# Reading a minibinder's interface with GreAB

A tyrosine sits on a helix of transcription elongation factor GreAB from Opitutae, with leucines and charged residues around it. What does this surface ask of a 70-residue, three-helix minibinder? Every structure and binding effect here is computed, and none is measured.

The target: MDKALILQKIIESLEADLDQATAAARDSADSATHEESRSEGKYDTRGLETSYLASGQAQHALELRETLAATRAFAPPKFESASPVAIGALVQTLSTQGRELFFVSPASGGMDIQTTDGQTLTVISPKSPIGRELIGSKAGDRISAGGGKTVIRVS

The starting binder: SDDDEEDEELVRRIMREVRRIIRFSPSLYIILSRNFRILYRRARGNPRLRRRIRRIMRYMEELYEEFSQY

Backbone model:
Amino acid sequence: MDKALILQKIIESLEADLDQATAAARDSADSATHEESRSEGKYDTRGLETSYLASGQAQHALELRETLAATRAFAPPKFESASPVAIGALVQTLSTQGRELFFVSPASGGMDIQTTDGQTLTVISPKSPIGRELIGSKAGDRISAGGGKTVIRVS
Amino acid sequence: SDDDEEDEELVRRIMREVRRIIRFSPSLYIILSRNFRILYRRARGNPRLRRRIRRIMRYMEELYEEFSQY
Repeated sequence: MDKALILQKIIESLEADLDQATAAARDSADSATHEESRSEGKYDTRGLETSYLASGQAQHALELRETLAATRAFAPPKFESASPVAIGALVQTLSTQGRELFFVSPASGGMDIQTTDGQTLTVISPKSPIGRELIGSKAGDRISAGGGKTVIRVS
Repeated sequence: SDDDEEDEELVRRIMREVRRIIRFSPSLYIILSRNFRILYRRARGNPRLRRRIRRIMRYMEELYEEFSQY
């Protein structure tokens, strides 16, 4: 799978998630107008949806918008077989869990993309524990994430 | 009862929503956990609601542990 296709799939996933997060935040904001009538110490289960969730939903939508903008602007560098992992790298690893495929995002991670051959690509943040270990690694290096992984390929 | 099933469906919906949020932005676990702790305190007279809040909060903690690595 080439990187232009990977980035397009990430953008499409982010766009769908943002639409959903925006709708959810709007629904919670609309529901919050009723929370003011609740007596202290007595709340029902329907109160779970209101302002207690809404601020998290709003922040989530903001982070999606920021990530989408960063991904749209990103131009990944070229990687050769000996290149160290950097932002924009596609990284294959091998562990006792098998082969895994990662993409180091310019922004947030935490999503899976299905490749055209049915493999799962895990999008990771450069600031995450696994992202910090991968950046600077080369094919042949070991990292400690997940009980140990060997970097097999950087592209 | 119908009310119980409606409440359980709402809990399931909230659990799906917090999964979406925490999977993408694990740091938002802190905001959500703080908010649900406030609701938990205010729900002192409603033990059924308190059990549901604890269930949601335990699920959020599991999500955080799972997704903060990426």

Each mutant carries swaps in the binder and is compared with the parent sequence, meaning the best design so far.

## The charged patch

Does L10→Q do anything to binding at all? Yes, it is predicted to strengthen it. In the binder's first helix, leucine lies against target T45, R46 and E49, whereas glutamine hydrogen-bonds to target T50 and the R46 backbone. An amide plausibly suits these polar surroundings, even though binder R13 loses its salt bridge to target E49. This mutant becomes the parent sequence.

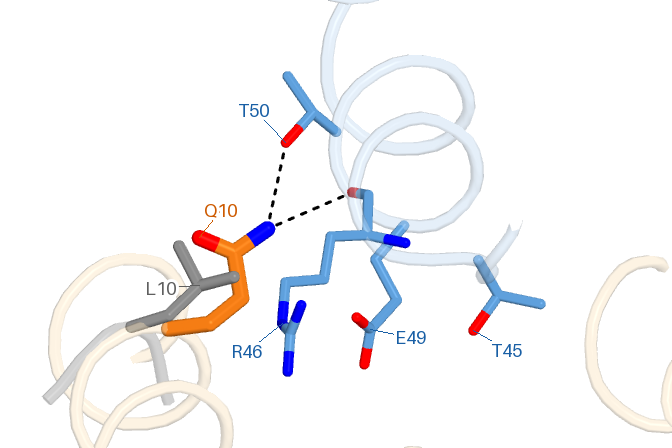
L10→Q, with the old side chain gray, the new one orange, and target T45, R46, E49 and T50 blue. Each close-up shows one of several predicted models, with close polar atoms joined by dashes; some don't hold up in repeat predictions, and the text doesn't count them.

Any binding benefit from R52→Q? No benefit and no harm are predicted. The third-helix arginine forms a salt bridge with target E49, while glutamine finds no lasting partner. That bridge seems dispensable here, and the parent sequence stays.

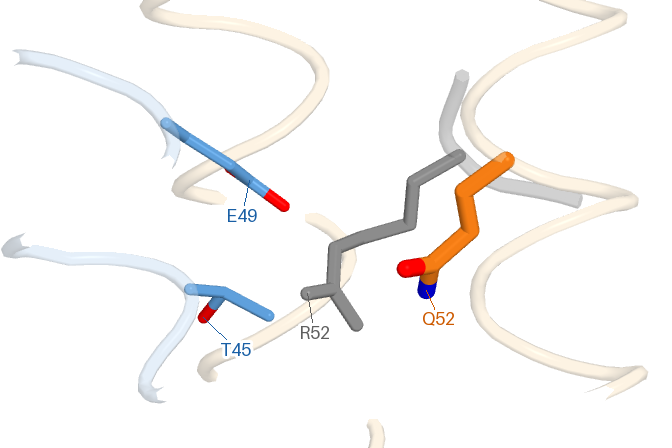
R52→Q beside target T45 and E49.

## Along the first helix

Good or bad for binding: F24→H? Very bad, by prediction. Phenylalanine nestles among target L14, H60, E63, L64, T67 and S108. Histidine leaves these for a hydrogen bond to target D17, apparently a poor substitute for contact around H60.

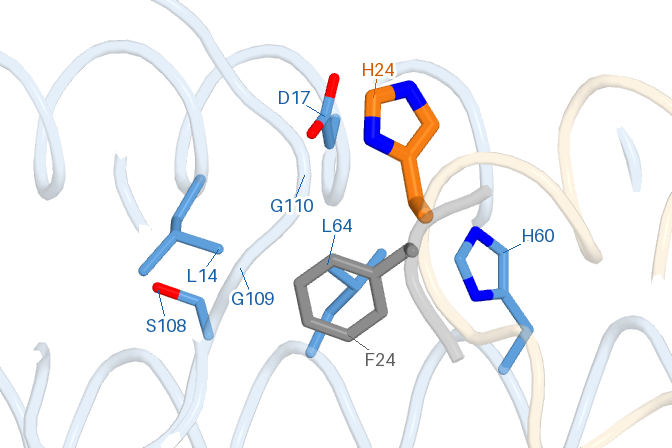
F24→H among target L14, D17, H60, L64 and S108.

How does R20→P + F24→P fare against the parent sequence? It is predicted to fare worse. Binder R20's hydrogen bond to target Q20 disappears along with F24's packing, and neither proline holds a contact. Proline lacks the backbone NH that a helix uses, so distortion may add to the cost.

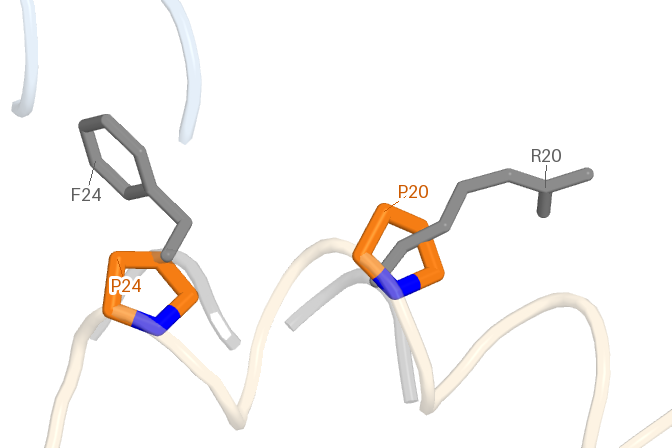
R20→P + F24→P, with the old binder laid onto the new pose.

What's the verdict on Q10→R + R23→V? Unfavourable, with much weaker predicted binding. Binder R10 trades glutamine's hydrogen bonds for packing and a salt bridge to target E49. V23 gives up a bridge to target D112 and only grazes G109 and G110. Either swap could be responsible.

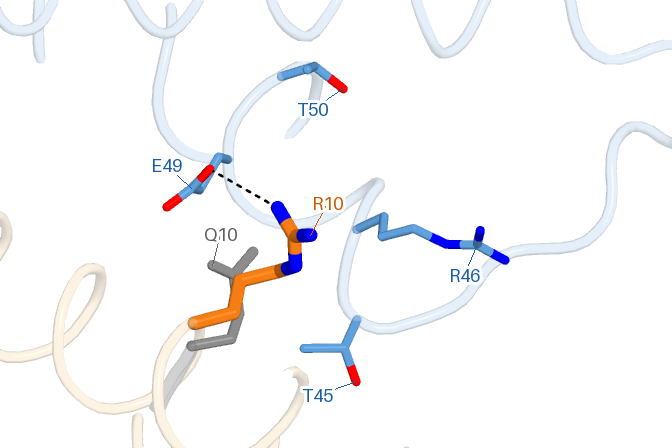
Q10→R beside target T45, R46, E49 and T50.

## The helical face and the tail

Does L39→Y disrupt association with the target? Yes, modelled association suffers. This second-helix leucine rests on target L48, E49 and Y52. Tyrosine adds a hydrogen bond to E49 but loses L48, suggesting that a bulky ring fits less comfortably.

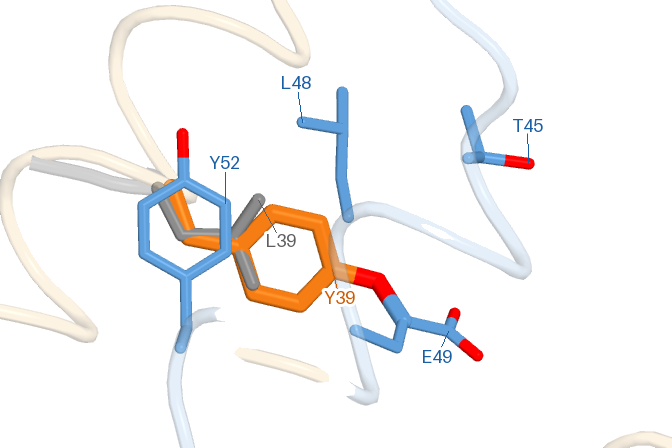
L39→Y beside target T45, L48, E49 and Y52.

Does R23→K + Y70→A do anything to binding? Yes, it is expected to weaken it. Lysine keeps the charge but loses the bridge to target D112. At the binder's tail, Y70 lies on target strand residues T122 and I124, while its backbone hydrogen-bonds to S125 and S128. Alanine merely brushes target S128 and P129. The costs of these losses cannot be separated.

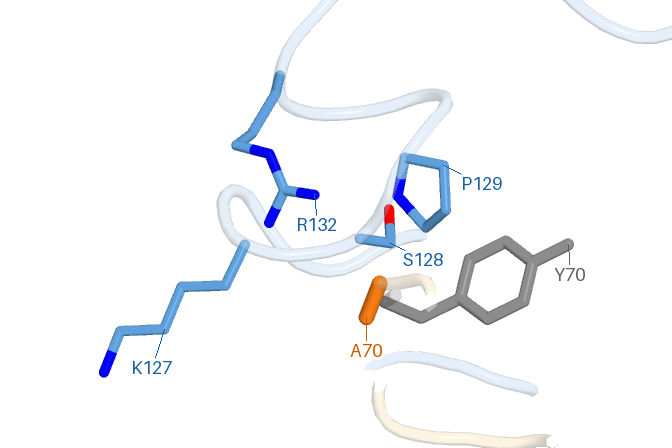
Y70→A near target K127, S128, P129 and R132, with the old binder laid onto the new pose.

Any benefit from E17→L + Y70→S? None, as the pair is a large predicted liability. In the parent sequence, first-helix E17 touches target L53 and hydrogen-bonds to Q57, a bond leucine's side chain cannot make. Serine likewise lacks the tail's ring. The mutant cannot be placed reliably on the target, so its contacts offer no explanation.

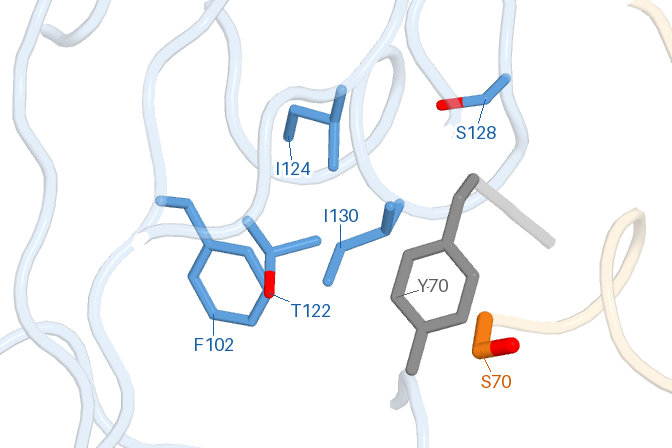
Y70→S laid onto the earlier design's pose, near target F102, T122, I124, S128 and I130.

Good or bad: F24→V + L49→Y? Bad, and by a wide computed margin. Of phenylalanine's partners, valine retains only target H60. In the third helix, tyrosine keeps leucine's contact with target E49 and adds hydrogen bonds to it and the T45 backbone. Extra hydrogen bonds evidently guarantee nothing, though neither swap can be blamed alone.

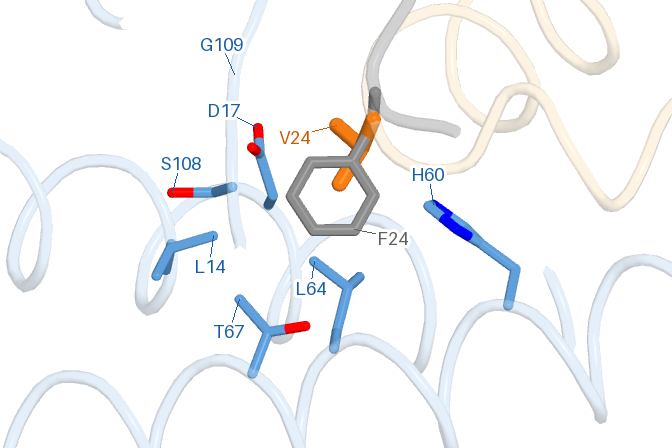
F24→V among target L14, H60, L64, T67 and S108.

## The two ends of the helical face

How does Q10→H + R20→F compare with the parent sequence? It fares better in prediction. Binder H10 replaces glutamine's bonds with packing on target R46 and E49 and a hydrogen bond to E49. F20 loses arginine's hydrogen bond to target Q20 but spreads across D17, Q20, A21 and H60. Broader packing may help, although the credit belongs to the pair. Both swaps are carried forward.

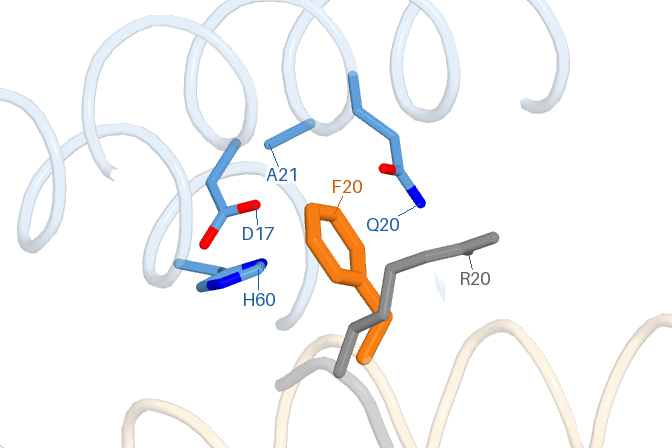
R20→F beside target D17, Q20, A21 and H60.

What's the verdict on E6→A? Neutral, with predicted binding about unchanged. Early in the first helix, a salt bridge to target R46 gives way to a glancing touch. Such bridges often add little when water competes for the charges. The parent sequence keeps E6.

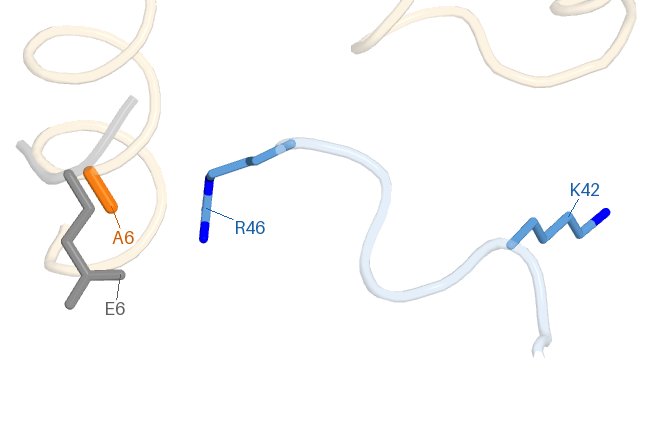
E6→A near target K42 and R46.

Does F24→Y + Y70→L disrupt association? Yes, it is predicted to. Binder Y24 hydrogen-bonds to target T67 and keeps H60 and L64, but loses L14 and E63. L70 retains a backbone bond to target S128 while releasing T122, I124 and S125. Lost packing at either place could explain the decline.

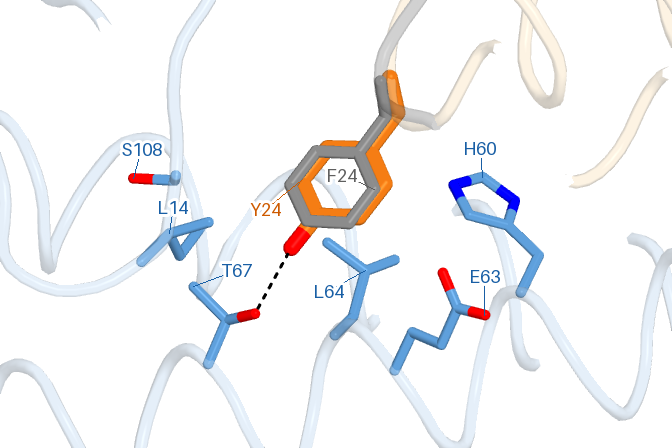
F24→Y among target L14, H60, E63, L64 and T67.

Does R42→I do anything at all? Not really, it is computed to be neutral. The second-helix arginine hydrogen-bonds to target Y52, which isoleucine scarcely reaches. That bond appears to matter little, and the swap is not kept.

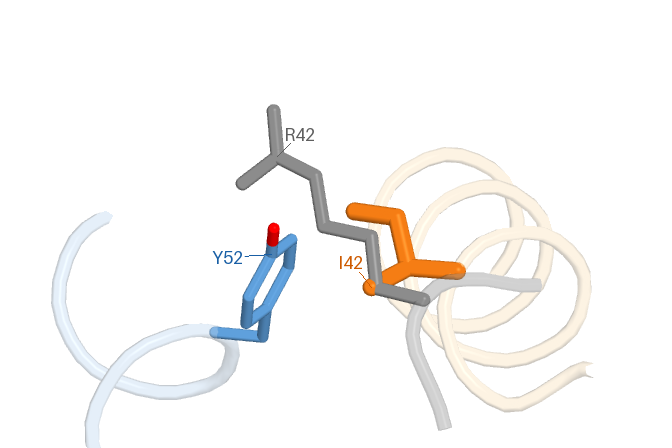
R42→I beside target Y52.

Any binding benefit from F24→T + L49→A? Yes, a predicted benefit, and this becomes the parent sequence. Binder T24 exchanges broad packing for a hydrogen bond to target H60. A49 only skims target T45 and E49, where leucine rests firmly. Elsewhere, binder S27 takes over S25's bond to target E63, while binder N46 and I53 meet target Y43 and E49, respectively. Smaller side chains may let the helices settle differently, but neither swap is tested alone.

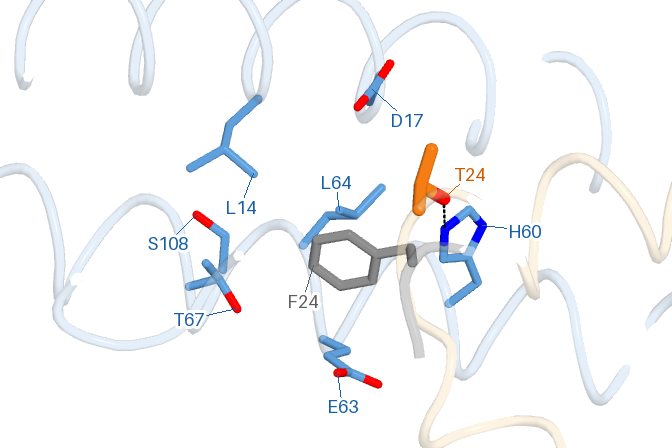
F24→T among target L14, H60, E63, L64 and T67.

Good or bad for binding: L39→F? Bad, the prediction says. Phenylalanine keeps target L48, E49 and Y52 and adds T45, but binder I14 and I53 both lose touch with target E49. As with tyrosine, a ring here may crowd its neighbours.

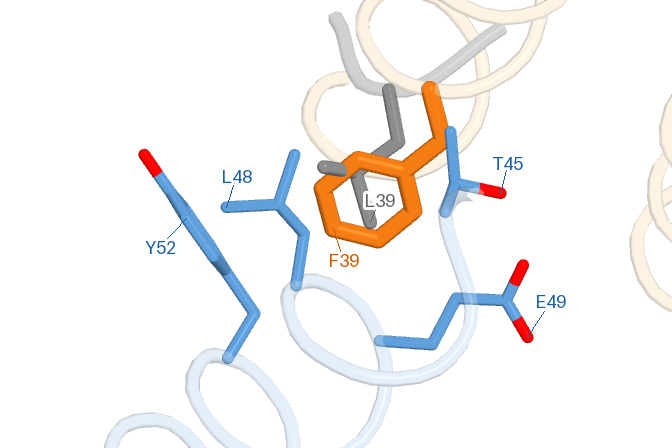
L39→F beside target T45, L48, E49 and Y52.

How does D7→Y + R52→K fare? Its modelled binding is worse. In the first helix, tyrosine replaces aspartate's salt bridge to target R46 with packing, and hydrogen-bonds to E49. Lysine loses the bridges that binder R52 now makes to target D44 and E49. Lost charge pairing is a plausible cause, though the neutral R52→Q cautions against blaming position 52 alone.

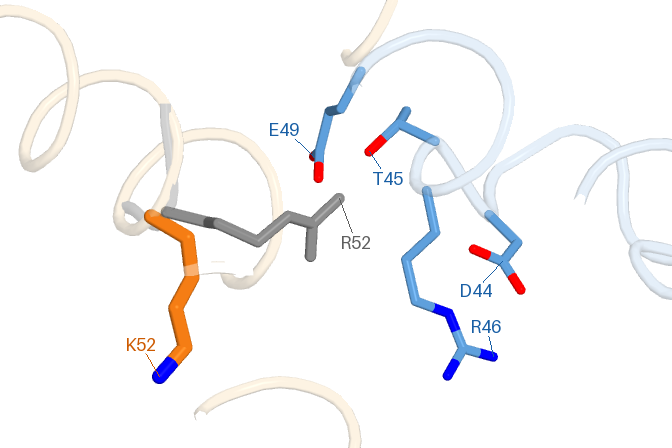
R52→K near target D44, T45, R46 and E49.

## The loops and the second helix

What's the verdict on S25→M? Neutral, with expected binding much the same. This loop serine hydrogen-bonds to target H60, whereas methionine lies across H60, E63 and L64. Binder S27 also loses its bond to target E63, so gains and losses may cancel. Serine stays.

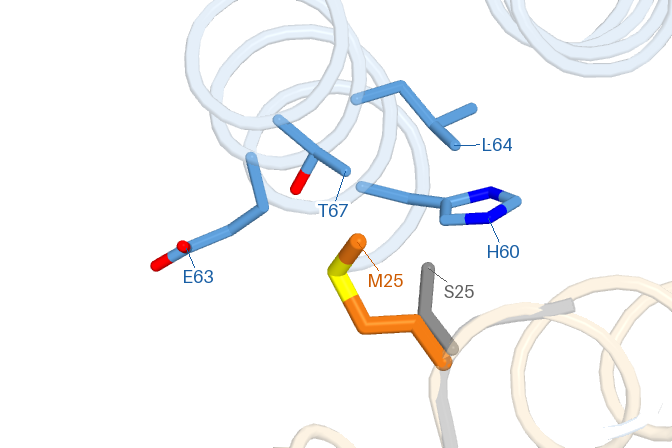
S25→M beside target H60, E63, L64 and T67.

Does L39→F + Q69→S disrupt association? Yes, severely, according to the prediction. Binder F39 touches the same target residues as leucine, and in the tail both glutamine and serine only graze target S128, P129 and I130. The drop exceeds that of L39→F alone, suggesting an added cost from Q69→S that the contacts do not explain.

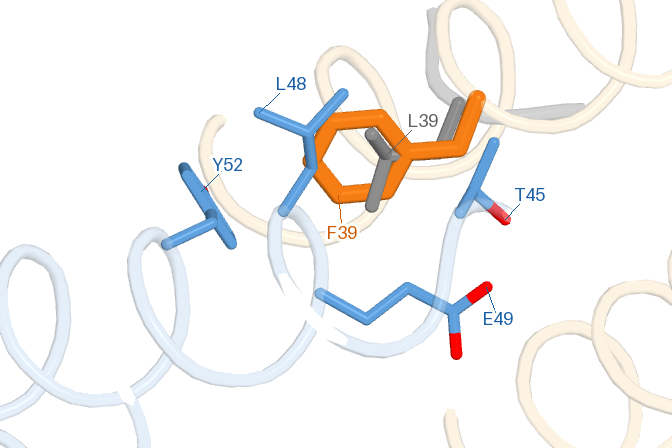
L39→F beside target T45, L48, E49 and Y52.

## The whole interface

The best design is the F24→T + L49→A mutant, which differs from the start by L10→H + R20→F + F24→T + L49→A. It is predicted to bind far better than the start, with a confidently modelled interface.

Its sequence: SDDDEEDEEHVRRIMREVRFIIRTSPSLYIILSRNFRILYRRARGNPRARRRIRRIMRYMEELYEEFSQY

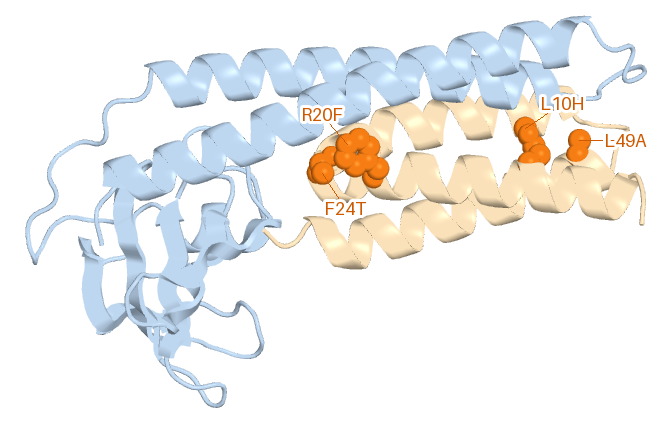
The final complex, with the target pale blue, the binder pale orange, and side chains that differ from the start as orange spheres.

So what does this target want? Near its R46 and E49, the predictions favour a hydrogen-bonding glutamine or histidine at binder position 10. Histidine succeeds together with a phenylalanine at 20 that covers target Q20, A21 and H60. Against target L48 and Y52, they prefer leucine at 39 to either ring tried. Position 24 appears to depend on context: threonine bonded to target H60 is favoured alongside alanine at 49, while histidine alone is strongly disfavoured.

The predictions also favour keeping binder Y70 on the target's strand, along with D7, E17, R23 and Q69, though this evidence comes from paired swaps. Binder positions 6, 25 and 42 tolerate the changes tried. What they discourage is aromatic bulk at 39, prolines in the first helix, and a tail stripped of its ring.